Q: The target is Copper resistance protein C from Skermanella aerolata.

Target sequence: MRGWIMALGLLAMIGLTGQAEAHAKLREASPAEGIVKSAPAEVIVTFTEALEPKFSKIEVTDSKGQRVDQGTAQAVPGEPARLAVALKPLAAGTYKVTWRVVSVDTHRSEGSYQFTVAP

Starting minibinder: SMTWYELGERMAEILKRKKEEYNLSEEEYKELEEDMKEFYLDLYEENGGGEENLEEELELLQRMMERKVEVILKQR

Backbone model:
Amino acid sequence: MRGWIMALGLLAMIGLTGQAEAHAKLREASPAEGIVKSAPAEVIVTFTEALEPKFSKIEVTDSKGQRVDQGTAQAVPGEPARLAVALKPLAAGTYKVTWRVVSVDTHRSEGSYQFTVAP
Amino acid sequence: SMTWYELGERMAEILKRKKEEYNLSEEEYKELEEDMKEFYLDLYEENGGGEENLEEELELLQRMMERKVEVILKQR
Repeated sequence: MRGWIMALGLLAMIGLTGQAEAHAKLREASPAEGIVKSAPAEVIVTFTEALEPKFSKIEVTDSKGQRVDQGTAQAVPGEPARLAVALKPLAAGTYKVTWRVVSVDTHRSEGSYQFTVAP
Repeated sequence: SMTWYELGERMAEILKRKKEEYNLSEEEYKELEEDMKEFYLDLYEENGGGEENLEEELELLQRMMERKVEVILKQR
């Protein structure tokens, strides 16, 4: 049996463990969680481990759930634990940053935080 | 140029060789295979089924496989 493309319809994954493991965690974010005085032009997040950028994503959404990021998160040259994504011009309001990343040790992790642009 | 089907076949062959090379147990091999299938599918979706740069994707998957083998061996 060969051909992984034929297996695309067979994946039904159940692999939940209820324990936190040593995975990439959010170490630092710009903008940080909380209120910011001015609309940021990008989100830059730093993790506790080096990442695989091709498998890692950042999404930024407004309070209606609409995307305000401008495409694929990019690796920061020379900083393998950092990802950046550009933003559309933001109005005052609350935004959610959601991240799904893969570390170089092949583990997946995800999380989110919010920031609010003051009027 | 390479197709997604051909890439999958190459990955399956490489996986078998890793099982033999490192004498992976059936459980270790299954863990490796399942992770690699997920990475393969992630790349397929990211490319929208496009086939323009699959040689680079194969190289990336091979590096991920080698890293996963290292993780598996450290668990012993």

A: All structures and binding effects here are computed estimates, and it would take experiments to confirm them.

Q: What does G8F+Y40F+L41I do to the binder?

A: Predicted binding is essentially unchanged, so the starting design remains the incumbent. The variant adds an aromatic ring to helix 1, and in helix 2 removes a hydroxyl and swaps leucine for its isomer. Neither design has a reliable placement on the target, so there are no contacts to compare.

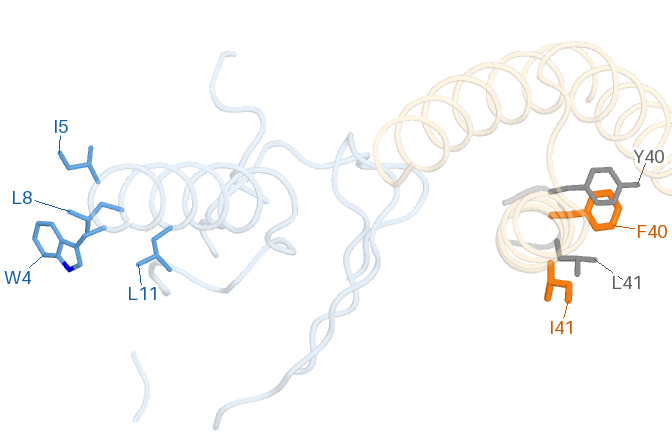
L41I and Y40F near target W4, I5, L8 and L11, with old side chains in gray, new ones in orange and target residues in blue. These views use one predicted model apiece and draw its polar contacts as dashes; the text goes by what most predictions agree on, which may be fewer bonds.

Q: What about E59A, in helix 3?

A: It ranks about level with the incumbent and is set aside. The mutation removes a negative charge, and the alanine makes no consistent contact with the target.

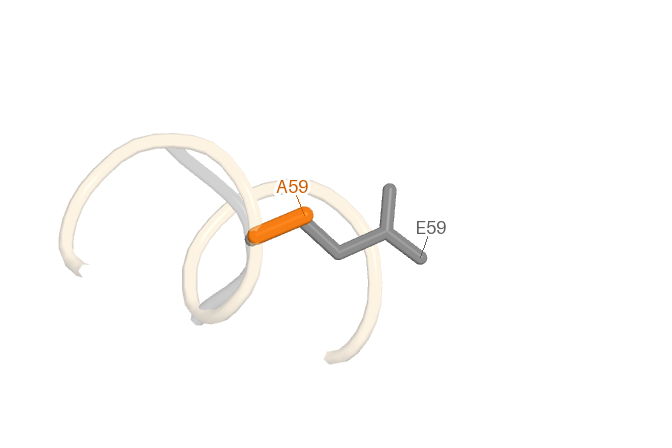
E59A, with no target residue close enough to be drawn.

Q: How does Y5T+L43A fare?

A: It underperforms in silico and is dropped. Both mutations shrink large side chains, in helices 1 and 2 respectively. Losing hydrophobic surface could be the cost, but the binding mode is uncertain before and after, so contacts cannot explain the result.

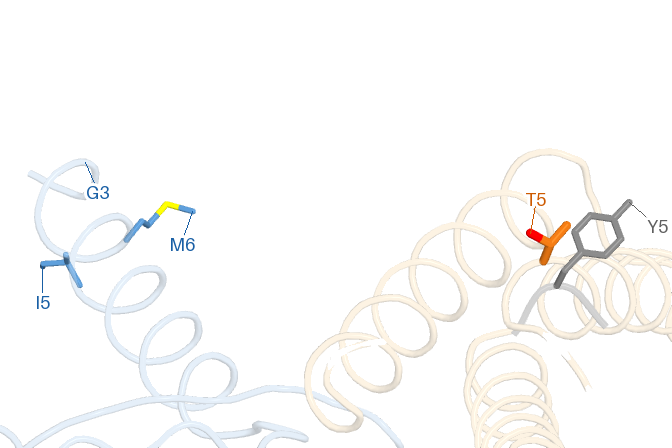
Y5T near target G3, I5 and M6.

Q: And A12Y?

A: Predicted binding is reduced, and A12 stays. A bulky ring replaces a methyl group in helix 1, but with the binder's position still unresolved, the structural cause is unknown.

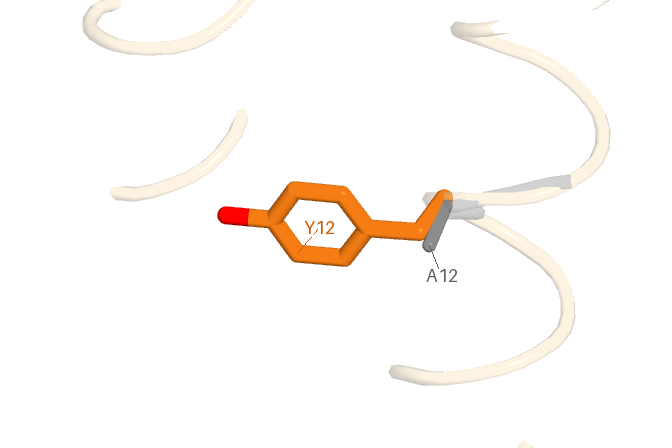
A12Y, with the old binder laid onto the new pose and no target residue close enough to be drawn.

Q: What happens with K68Q?

A: This ranks worse than the starting design, which remains the incumbent. Helix 3 trades a positive charge for a shorter, neutral amide. Again there is no dependable model of the complex to interpret.

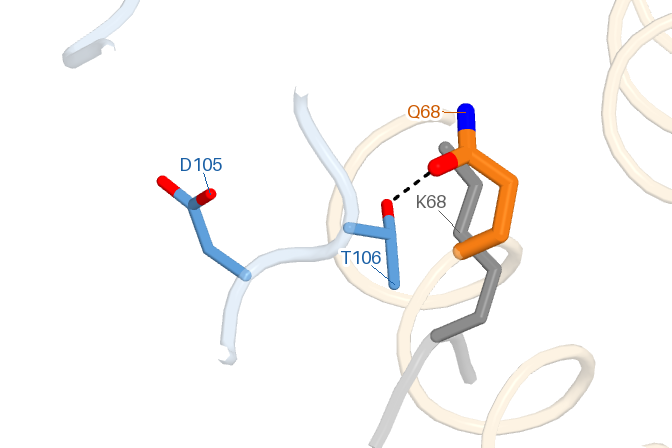
K68Q near target D105 and T106.

Q: How does D42E+E57D compare?

A: It outperforms the start in silico and becomes the incumbent. The binder now has a credible position on the target. In helix 2, E42 lies against target F55 and forms a salt bridge with target R108, while D57 in helix 3 only grazes target K54.

Both mutations keep their charge and change only length. Glutamate's extra methylene plausibly helps it reach the arginine while covering part of the aromatic ring, though the two changes arrive together and neither can take sole credit.

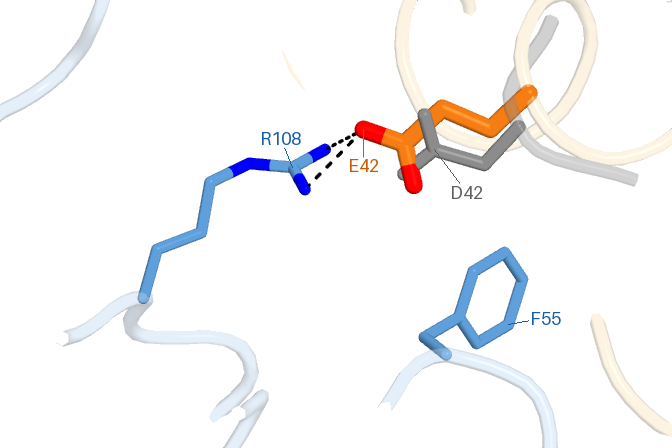
D42E with target F55 and R108.

Q: With those in place, what does K37E do?

A: It is predicted to stabilize the complex and is carried forward. K37, in helix 2, rests against target W4 and L11, whereas E37 keeps only W4. Binder L41 also loses its contact with target L8. These losses do not explain the gain, although moving a positive charge away from a hydrophobic patch might contribute.

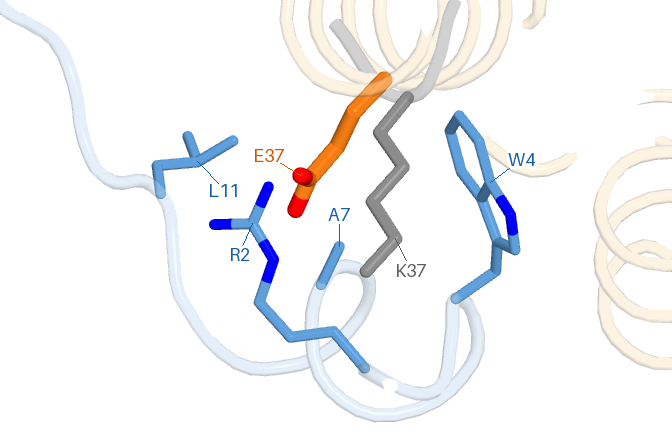
K37E with target R2, W4, A7 and L11.

Q: What comes of L15M+D35T+K68R?

A: Predicted binding is improved, and all three mutations join the incumbent. In helix 1, M15 sits against target W4 as the leucine does. In helix 2, D35 brushes target T106 and R108, and T35 brushes only T106.

The clearest difference is in helix 3. Where K68 merely skims target T106, R68 nestles against it and makes hydrogen bonds that include its backbone. Arginine's broad guanidinium group suits this mix of polar and surface contact, making it a plausible source of the gain, but it is not tested alone.

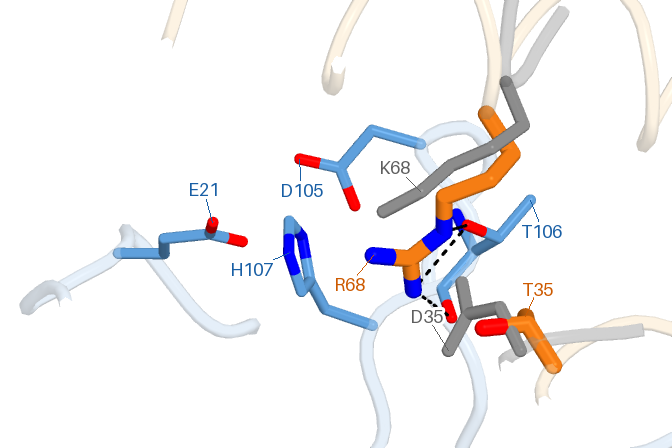
K68R and D35T with target E21, D105, T106 and H107.

Q: How about E37D+L43R+M64K?

A: Predicted binding is sharply reduced, and the variant is rejected. In the incumbent, E37 contacts target W4, L43 in helix 2 lies against target K54 and F55, and M64 in helix 3 fits against target E52, F55 and T106. The variant has no reliable placement at all.

A likely reason is that two hydrophobic neighbors of F55 become positively charged, one of them beside a target lysine. The shorter side chain at 37 may also contribute.

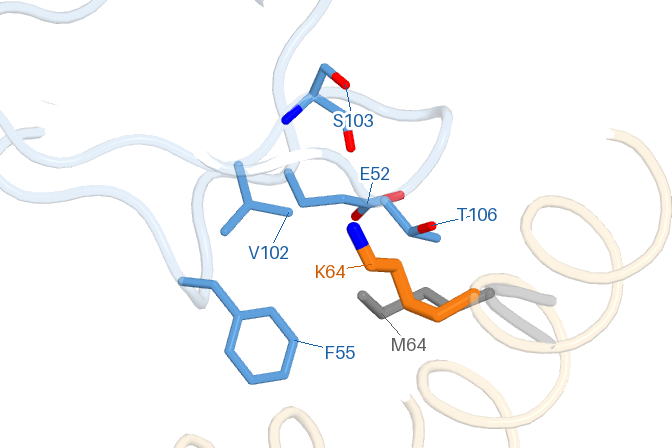
M64K with target E52, F55, V102, S103 and T106, with the variant laid onto the earlier design's pose.

Q: What does E37R do by itself?

A: It ranks about the same, so E37 is retained. Arginine keeps the contact with target W4, and binder E33 now touches that tryptophan and hydrogen-bonds to it, with no net predicted benefit. Since a positive residue does as well as a negative one here, charge alone is an unlikely explanation for the earlier K37E gain.

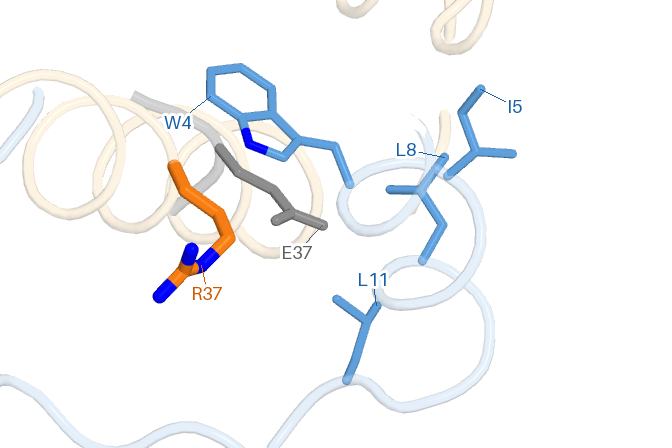
E37R with target W4, I5, L8 and L11.

Q: And E37Q+F39W?

A: The pair is predicted to destabilize the complex severely and is discarded. In the incumbent, E37 touches target W4, and F39 in helix 2 sits among target F55, V102, T106 and R108. With the mutations, the binding mode becomes uncertain. Because position 37 tolerates a charge reversal, the likelier problem is a tryptophan too large for the phenylalanine's site, though this variant does not separate the two.

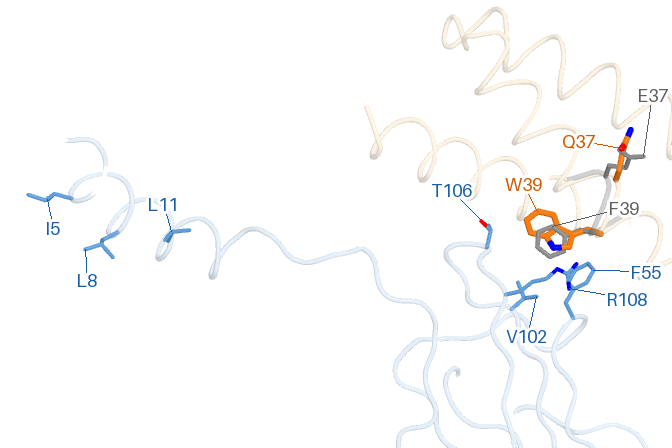
F39W and E37Q with target I5, L8, L11, F55, V102, T106 and R108.

Q: What is the effect of the reversion M15L?

A: Predicted binding holds steady, and the incumbent keeps M15. Either hydrophobic side chain rests against target W4, and binder L41 loses its contact with target L11 at no evident cost. This suggests that the gain from L15M+D35T+K68R comes mainly from one or both of the other mutations.

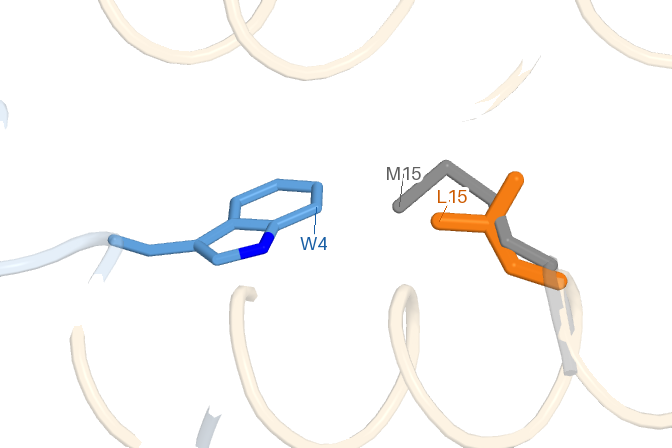
M15L with target W4.

Q: How does R67A fare?

A: It ranks better and becomes the incumbent. Arginine and alanine at this helix 3 position both make only glancing contact with target V104, D105 and T106. Elsewhere, binder Y5 gains a contact with target M1.

The local contacts do not account for the improvement. One inference is that a long, flexible arginine contributes little here, while compact, helix-favoring alanine lets the helix settle beside the target loop.

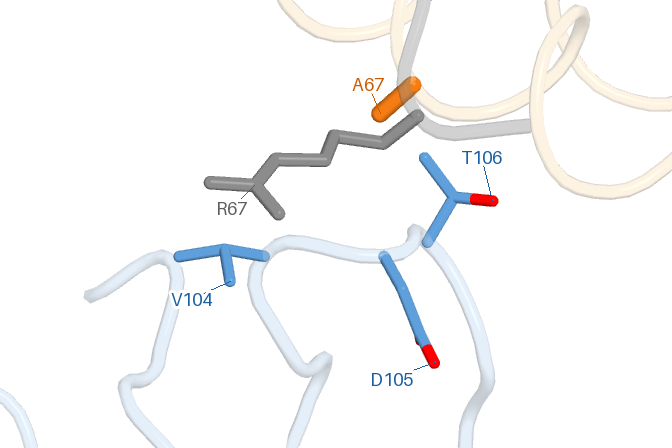
R67A with target V104, D105 and T106.

Q: What about F39Y+A67S?

A: It underperforms badly in silico, so F39 and A67 stay. Y39 keeps the phenylalanine's contacts with target F55, V102 and R108, but exchanges close packing against T106 for a hydrogen bond to its backbone. S67 replaces alanine's light contacts with a hydrogen bond to the backbone of target V104. Meanwhile, binder D57 loses its salt bridge to target K54.

Each new hydroxyl finds a partner, but it must give up water to do so and may nudge the helices out of their fit. How the loss divides between the mutations is unclear.

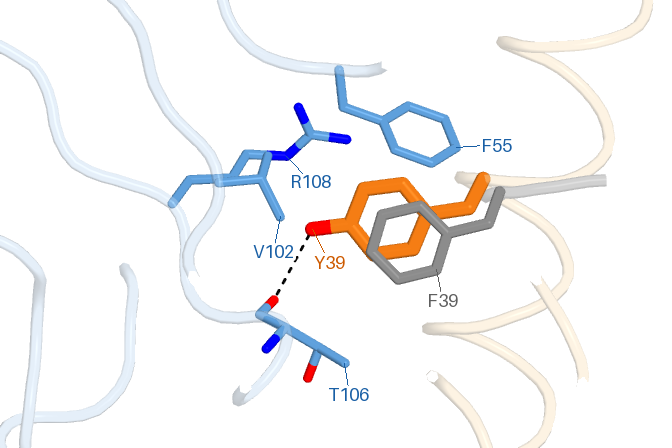
F39Y with target F55, V102, T106 and R108.

Q: What happens with F39V alone?

A: It ranks far worse and is rejected. With the ring that contacts target F55, V102, T106 and R108 gone, the binder can no longer be placed with confidence. This single mutation shows that position 39 matters in the predictions. Valine is hydrophobic too, but it is probably too short to fill the site, and its branched shape is less suited to a helix.

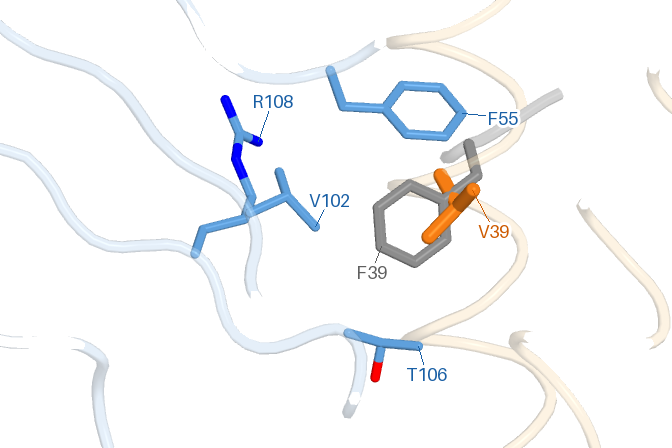
F39V with target F55, V102, T106 and R108.

Q: And R63Y, in helix 3?

A: Predicted binding is greatly reduced, so R63 remains. The arginine has no persistent contact with the target, yet the tyrosine variant lacks a dependable binding mode. No direct contact explains this. The arginine may support the binder's own structure or charge balance, or the ring may crowd the nearby interface.

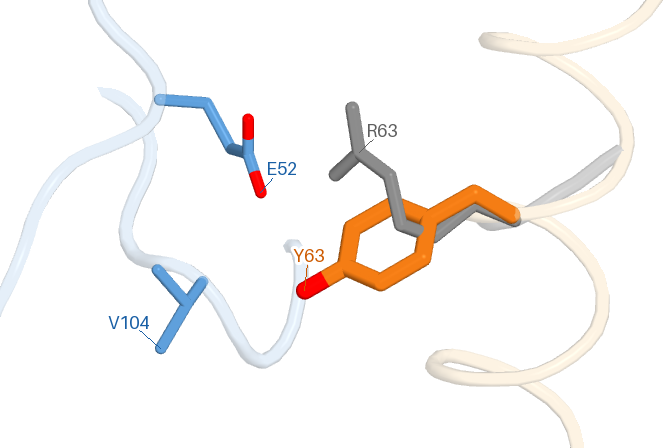
R63Y near target E52 and V104.

Q: What does N23G do?

A: It makes no appreciable difference in silico and is not adopted. Neither residue at this binder loop position engages the target consistently. The pose does shift, with binder Y5 leaving target M1, and binder M11 and M15 leaving target W4. That predicted binding holds up suggests these helix 1 contacts are secondary.

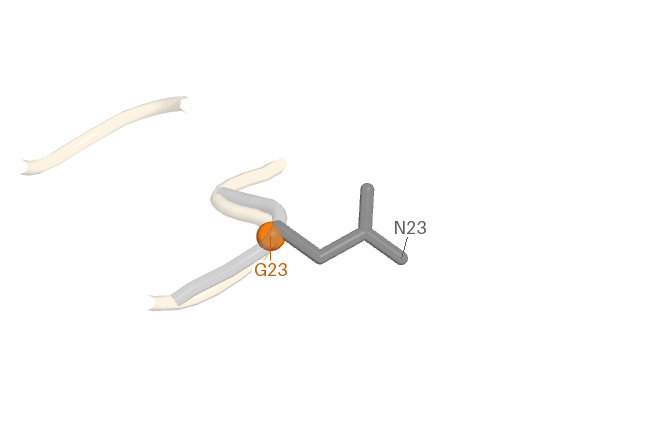
N23G, with the old binder laid onto the new pose and no target residue close enough to be drawn.

Q: How does I14E+M15I+F39Y compare?

A: It ranks worse, and the incumbent stands. Position 14 in helix 1 has no lasting target contact as either residue. I15 loses the methionine's contact with target W4, and binder M11 also comes away from W4. Y39 again touches target F55, V102 and R108, with a backbone hydrogen bond in place of packing against T106.

Both variants containing F39Y lose ground, which hints that the hydroxyl is unwelcome, but both also carry other mutations.

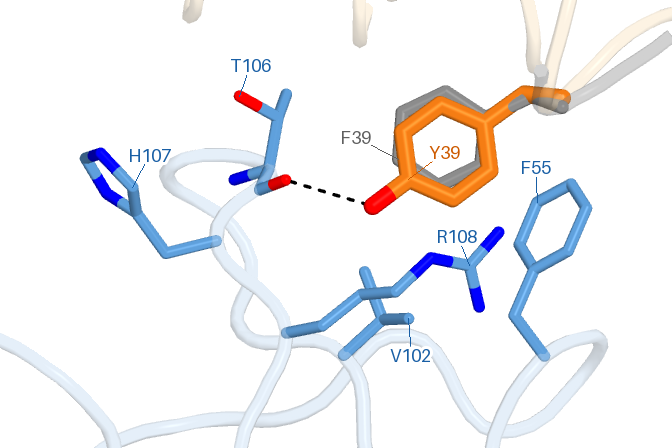
F39Y with target F55, V102, T106, H107 and R108.

Q: Which design is best overall?

A: It is the incumbent carrying L15M+D35T+K37E+D42E+E57D+R67A+K68R. It ranks far better than the start, and its interface is predicted with confidence.

Final sequence: SMTWYELGERMAEIMKRKKEEYNLSEEEYKELEETMEEFYLELYEENGGGEENLEEDLELLQRMMEARVEVILKQR

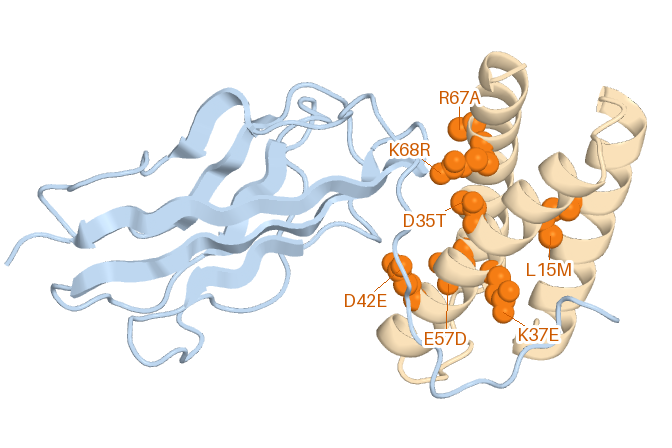
The whole final complex, with the target in pale blue, the binder in pale orange and side chains that differ from the start as orange spheres.

Q: What does this target want from a binder?

A: The predictions favor a hydrophobic cluster around target F55. Binder F39 has the strongest support, with its plain aromatic ring among target F55, V102, T106 and R108. Binder L43, L60 and M64 add nonpolar side chains around F55.

At the rim, they favor acidic residues that reach the target's basic ones: binder E38 and E42 pair with R108, E46 with K57, and D57 with K54. Near target T106, the preferred design has a small alanine at 67 and a hydrogen-bonding arginine at 68, while binder V71 rests against target H107.

The target's N-terminal segment offers a further hydrophobic surface, with W4 meeting binder M11, A12, M15, E37 and Y40. This region appears more forgiving, accepting methionine or leucine at 15 and glutamate or arginine at 37.

The predictions argue against valine at 39 and tyrosine at 63. With less certainty, because the mutations come in combinations, they also disfavor tryptophan or tyrosine at 39, positive charges at 43 and 64, and serine at 67. Added hydrogen bonds are not enough on their own, and the better-ranked designs preserve the close nonpolar fit around target F55.